The target is an RNA-binding protein from Candidatus Edwardsbacteria, and the sequence used may represent a single domain of it. The site is a largely helical surface that mixes nonpolar and charged side chains.

Target sequence: MAKTIIIDGYNLAFASGKIRPVLLKEKKEGRALLLDILAGYKKALGYDITVIFDGAEGKEHKGDRVRGIRVFYSKPPQNADRVIKDKASIMKKTKTLTVVTSDRELAHHVKGRQVEVIGSGAFLEKMEREMTLRGADKERPGKIDVKEWMEYFGIKGKE

Starting design, a 65-residue minibinder: QSVLDRTIYILENNDYDDESAASLAAFAYFLAGPSSGEALLEFHRKPKKMTKKEIIELLKKEKSQ

All structures and outcomes below were computed from models of the binding interface, and none was measured. Each variant was made from, and compared with, the best design at that point, termed the incumbent.

## Variant 1: R6Y

R6Y, in binder helix 1, increased predicted affinity. The arginine had hydrogen-bonded to the backbone of target E130 and rested against M131, W149 and F153. The tyrosine kept M131 and otherwise lay against target R134 and G135, where a flat, uncharged ring plausibly fitted better. Elsewhere, binder S23 gained a hydrogen bond to target R67, and binder L40 reached target K18. This variant became the incumbent.

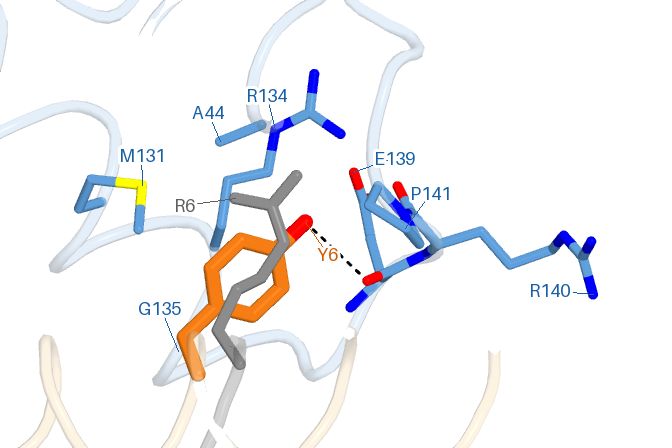
R6Y near target M131, R134 and G135, with the old side chain in gray, the new one in orange and target residues in blue. The close-ups each come from a single predicted structure, whose polar contacts are dashed; the text follows the consensus of the predictions, so the two can differ.

## Variant 2: V3I, A26T, K48R

The combination of V3I, A26T and K48R ranked better. In helix 1, isoleucine kept the valine's contact with target M131. In helix 2, A26 had only grazed target D36 and I37, whereas threonine sat against D36 and hydrogen-bonded to it. In helix 3, R48 added a salt bridge to D36 and touched target R67, although, like the lysine, it placed a positive charge near that arginine. Binder S23 lost its bond to R67.

Fuller engagement of the D36 carboxylate may explain the gain, but no mutation was isolated. All three were carried forward in the new incumbent.

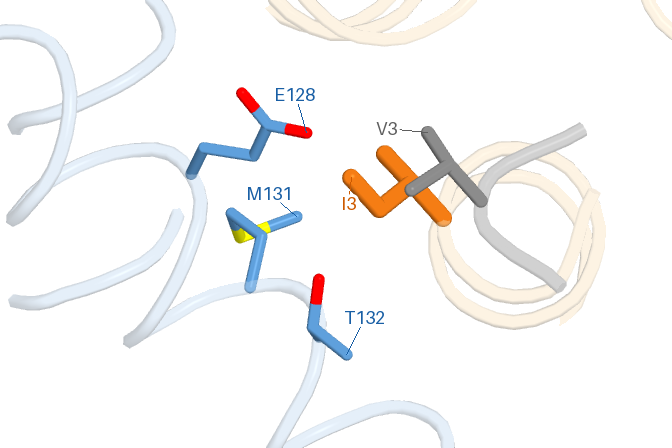
V3I beside target E128, M131 and T132.

## Variant 3: Y6R

Restoring the original arginine with Y6R was predicted to impair binding. Binder R6 touched only target M131, giving up the tyrosine's contacts with R134 and G135. The preference for tyrosine thus held in the new background, and Y6 was kept.

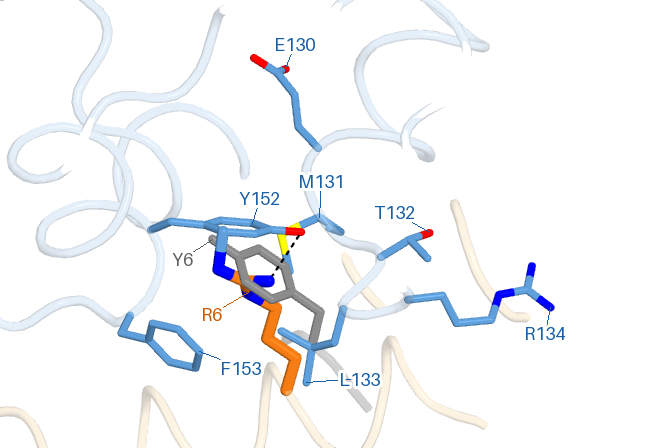
Y6R with target M131, R134 and neighboring residues.

## Variant 4: Y6W, N14F, F30H

With Y6W, N14F and F30H, the design ranked far worse, and no reliable binding pose emerged. Binder N14, in a loop, had made no consistent contact. Y6 had covered target M131, R134 and G135, while F30 in helix 2 had nestled among target K18, I19, I37 and L124. Polar histidine may have suited that mostly nonpolar pocket poorly, though the other mutations could also have contributed. The incumbent was retained.

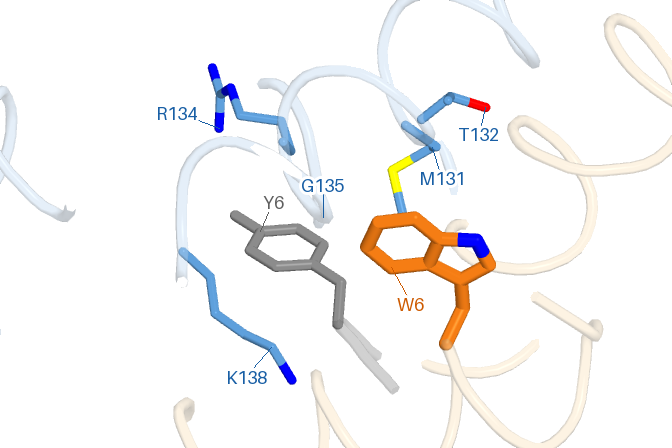
Y6W, laid onto the incumbent's pose, near target M131, R134 and G135.

## Variant 5: F27H, L31K, R48Q

Predicted affinity fell sharply with F27H, L31K and R48Q, and the binder could not be placed with confidence. In helix 2, F27 had lain against target I37, G40, Y41, M127 and M131, and L31 against M127, E128 and M131. Polar or charged groups would be costly to bury there, and glutamine could not reproduce the salt bridge from binder R48 to target D36. The separate effects were unresolved, and none of the mutations was kept.

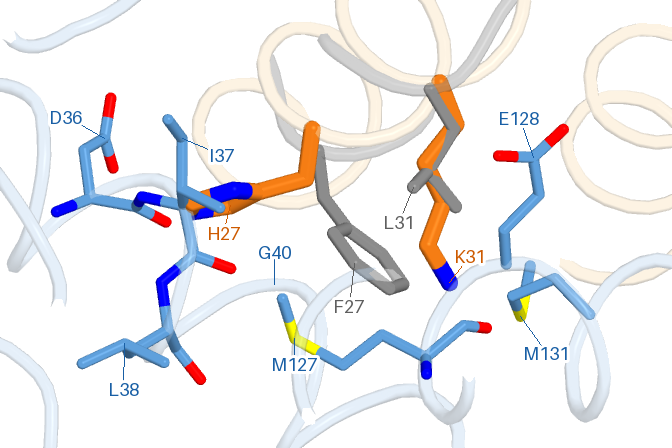
F27H and L31K, laid onto the incumbent's pose, near target I37, G40, M127 and M131.

## Variant 6: S2H, I3L, E38M

S2H, I3L and E38M together ranked worse. In helix 1, histidine turned the serine's glancing contact with target T132 and G135 into a closer one, reached A136 and hydrogen-bonded to E139. Binder L3 added target E128 to its M131 contact. In helix 3, methionine gave up the salt bridge from E38 to target K25, and binder E19 also stopped resting against target R67. With gains and losses mixed, the contacts did not identify a cause. The incumbent stood.

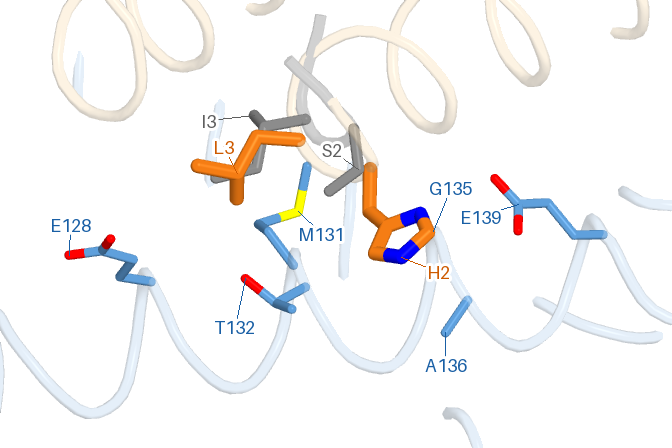
S2H and I3L near target E128, M131, T132, G135 and E139.

## Variant 7: I3L, L31Y, R48I

The mutations I3L, L31Y and R48I decreased predicted affinity and were discarded. Binder L3 still touched target M131. Y31 reached target L124 and hydrogen-bonded to its backbone, but lost the leucine's contact with M131. Binder I48 had no salt bridge to target D36 and only brushed R67. Either loss might have outweighed the new hydrogen bond.

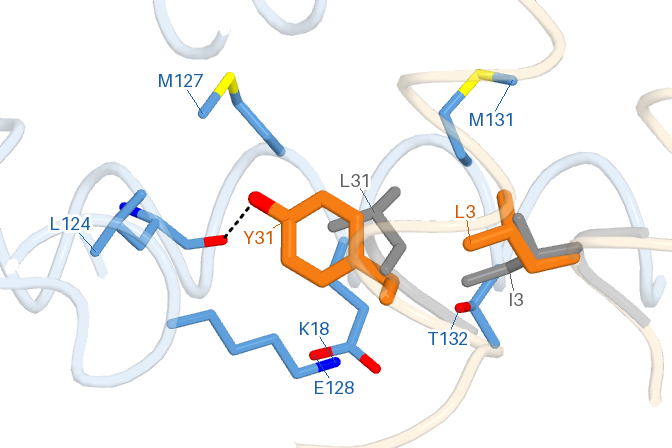
L31Y and I3L near target L124, M127, E128 and M131.

## Variant 8: L31M

L31M alone ranked worse and was not adopted. The binder methionine stayed against target M127 and E128 but no longer met M131. Since both side chains are nonpolar, the result suggested that shape mattered, with branched leucine fitting this surface better than a flexible, unbranched chain.

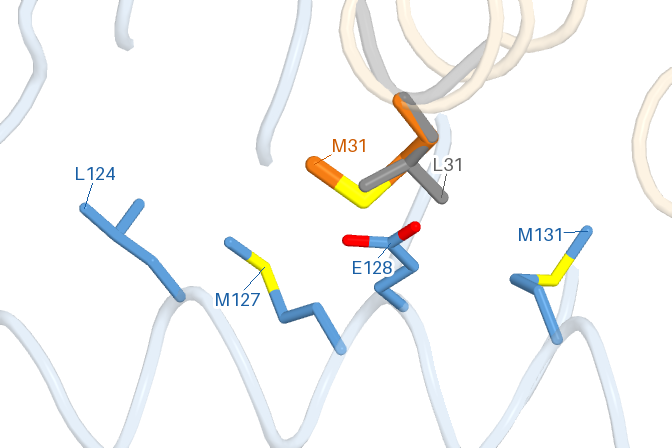
L31M among target L124, M127, E128 and M131.

## Variant 9: Y9W, F30R, H44F

Y9W, F30R and H44F were predicted to impair binding severely, leaving no dependable pose. Binder Y9, in helix 1, had leaned on target K138. H44, in helix 3, had contacted target A32, L33 and D36, with a hydrogen bond to D36 that phenylalanine cannot make. Arginine at binder position 30 would bring a positive charge into a mostly nonpolar pocket beside target K18. Both were plausible liabilities, although neither was isolated. The incumbent was unchanged.

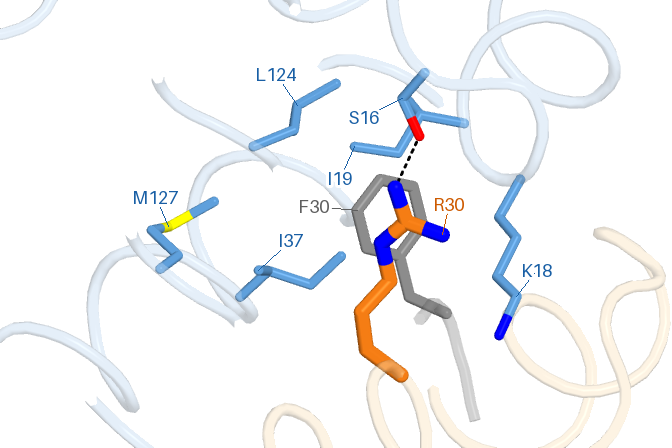
F30R near target K18, I19, I37 and L124.

## Variant 10: S23R

Predicted affinity decreased with S23R, in helix 2. The arginine kept the contact with target A39 and replaced the serine's hydrogen bond to D36 with a salt bridge, but it pressed against the like-charged target R67. Binder E19 lost its salt bridge and other contact with R67, and binder T26 lost its hydrogen bond to D36. The long cation apparently disrupted a polar network that serine left intact, and S23 was kept.

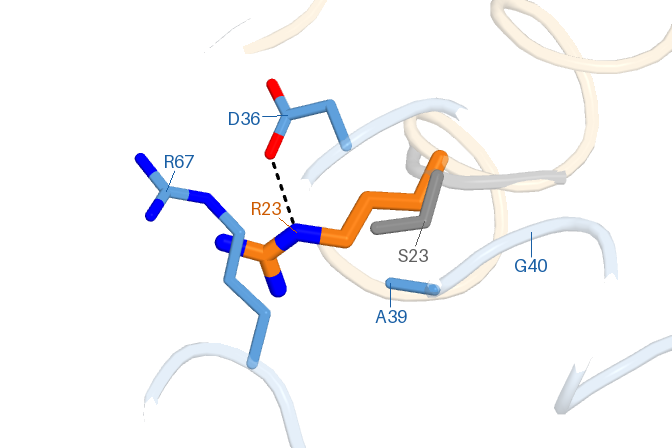
S23R near target D36, A39 and R67.

## Variant 11: N13M, F27M, L40I

The variant carrying N13M, F27M and L40I ranked about the same as the incumbent and did not replace it. Neither side chain at binder position 13, in helix 1, engaged the target consistently. M27 retained target I37, G40, Y41 and M131, losing only M127, and I40 in helix 3 preserved the leucine's contacts with target K18 and L33. In this combination at least, binder position 27 tolerated a nonpolar side chain without a ring.

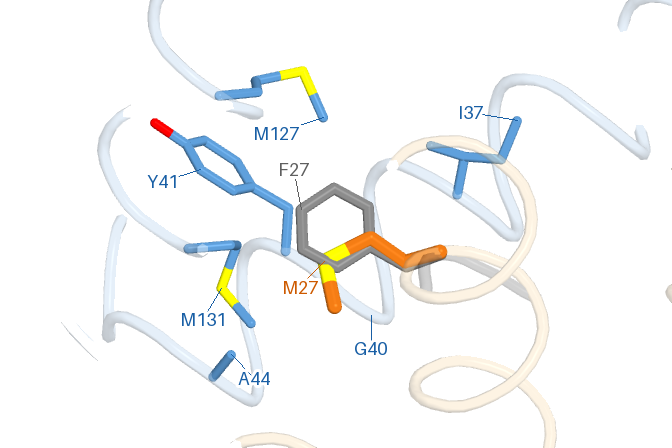
F27M near target I37, G40, Y41, M127 and M131.

## Variant 12: E38S

E38S left predicted affinity essentially unchanged and was not carried forward. The binder glutamate's salt bridge to target K25 disappeared, and serine made no lasting contact in its place. The pair evidently contributed little, as is common for charges that water can solvate. Its loss was therefore unlikely to explain variant 6 by itself.

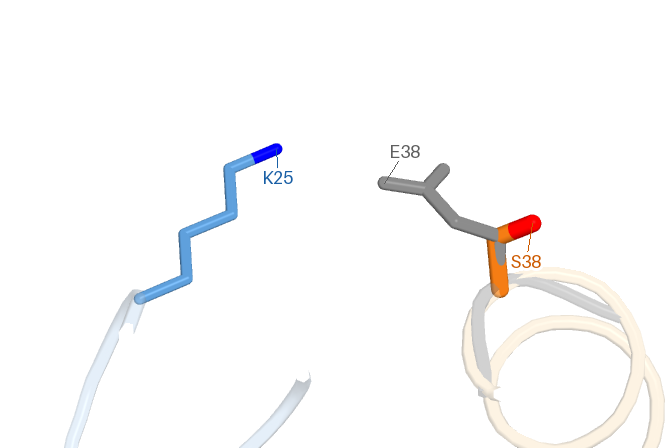
E38S beside target K25.

## Variant 13: L40F

Introducing L40F gave a design that ranked worse. Phenylalanine met the same target residues as leucine, K18 and L33, and binder P34 gained a backbone hydrogen bond to K18. However, binder S23 and T26 both lost their hydrogen bonds to target D36, and T26 no longer rested against it. The larger ring may have nudged helix 2 away from that carboxylate. L40 was retained.

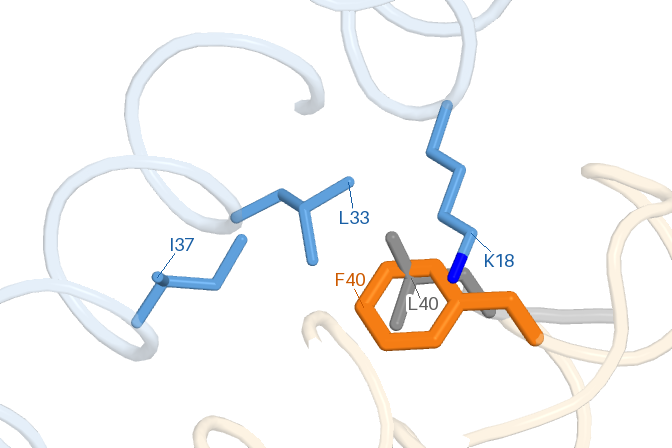
L40F near target K18, L33 and I37.

## Variant 14: L24F, Y29A, L41I

A large decrease in predicted affinity followed L24F, Y29A and L41I, and the binder shifted on the target. In helix 2, L24 had fitted against target G40, K43 and A44, whereas F24 met A44 and M131. Binder position 29 only skimmed target K18 with either side chain. In helix 3, I41 kept target V22 but exchanged E29 for L33. Binder S20 lost its hydrogen bond to target K43, while binder P34 gained a backbone bond to K18.

A ring too bulky for the surface at target G40 and A44 could have caused the shift, but this was not tested separately. The incumbent remained.

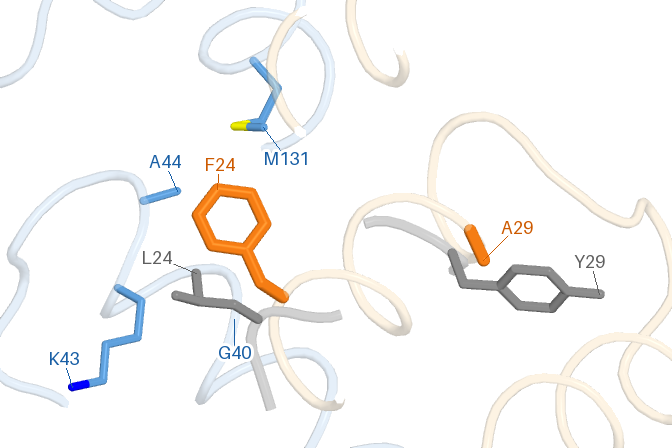
L24F and Y29A, with target G40, K43, A44 and M131.

## Variant 15: F30L

F30L was predicted to impair binding and was rejected. Leucine preserved the backbone hydrogen bond to target K18 and the contacts with K18, I19 and I37, but fell short of L124. This pocket appeared to need a large nonpolar side chain, a reading also consistent with the variants containing F30H and F30R.

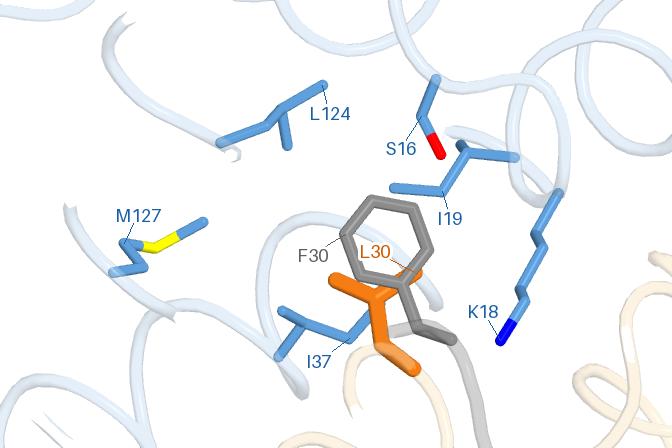
F30L among target K18, I19, I37 and L124.

## Variant 16: E19A

E19A, in helix 2, made no appreciable difference to the ranking, and the incumbent was kept. Alanine abolished the salt bridge and all steady contact with target R67. This charge pair thus seemed dispensable, so the decline with S23R more likely arose from repulsion by R67 or from the lost bond between binder T26 and target D36.

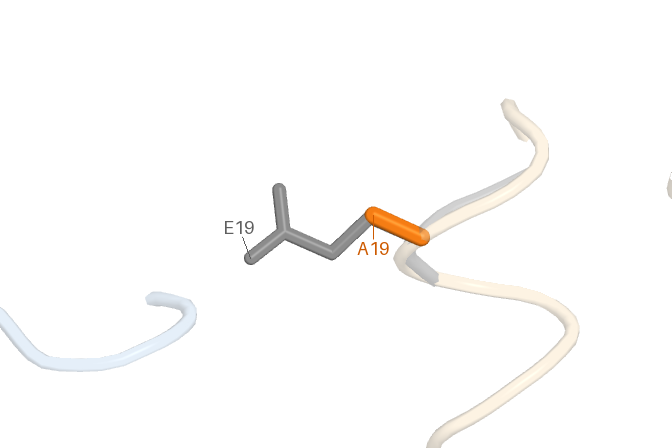
E19A, with the old binder laid onto the new pose and no target residue close enough to be drawn.

## Variant 17: Y6E

Y6E lowered predicted affinity and was not kept. Glutamate retained the contacts with target M131, R134 and G135 and added salt bridges to R134 and R140, while binder I10 gained contact with R134. These contacts did not explain the decline. Because arginine had also ranked below tyrosine, the position may favor an uncharged ring over a charge of either sign.

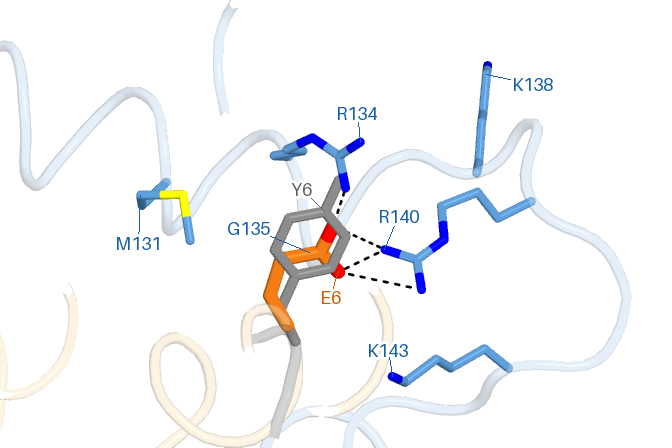
Y6E near target M131, R134, G135 and R140.

## Variant 18: L31H

With L31H, the design ranked worse, and leucine was retained. The binder histidine touched target M127 and E128 but lost M131, as tyrosine and methionine had. The recurring loss suggested that leucine's advantage lay in reaching M131.

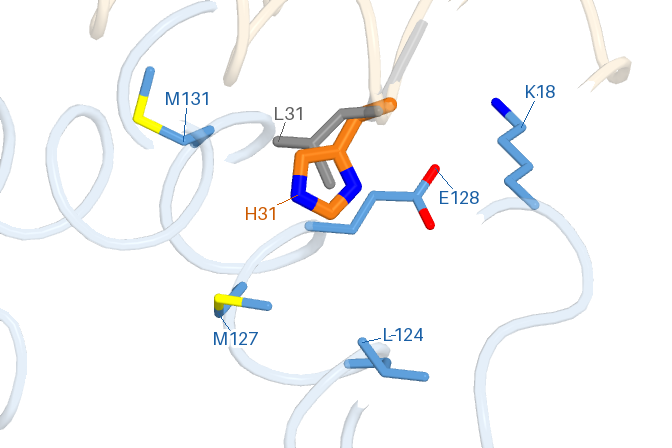
L31H near target M127, E128 and M131.

## Final design and preferences of the site

The best design overall was variant 2, which carried V3I, R6Y, A26T and K48R. It ranked far better than the starting design, and its interface was predicted with confidence.

Final sequence: QSILDYTIYILENNDYDDESAASLATFAYFLAGPSSGEALLEFHRKPRKMTKKEIIELLKKEKSQ

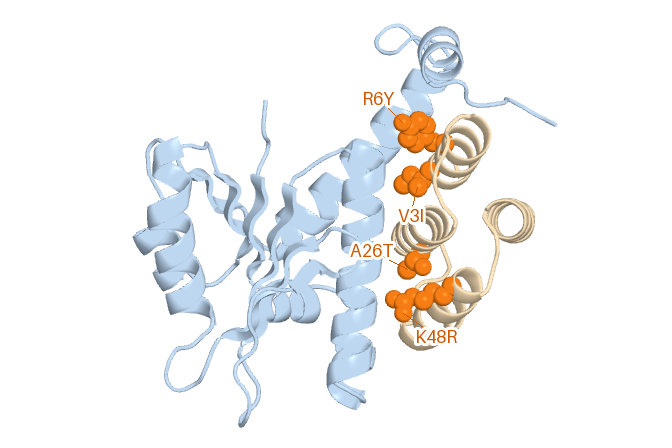
The final complex, with the target in pale blue, the binder in pale orange and the side chains that differ from the start as orange spheres.

The predictions favored a nonpolar face on binder helix 2. Phenylalanine at position 30 spanned the pocket formed by target I19, I37 and L124, and leucine at position 31 reached target M131. Position 27 accepted phenylalanine or methionine over target I37, G40 and Y41. Leucine at position 24 suited target G40 and A44, although the evidence came only from a combined variant. In helix 1, tyrosine was preferred at position 6, against target M131, R134 and G135.

Beside this face, the favored design surrounded target D36 with hydrogen bonds from binder S23, T26 and H44 and a salt bridge from R48, although their individual contributions were not isolated. The salt bridges from binder E19 and E38 could each be removed with little predicted effect.

The predictions argued against polar or charged groups on the nonpolar face, a smaller side chain at binder position 30, a charge at position 6, arginine at position 23 and a bulky ring at position 40. They favored close nonpolar fit and an undisturbed network around target D36 over additional salt bridges.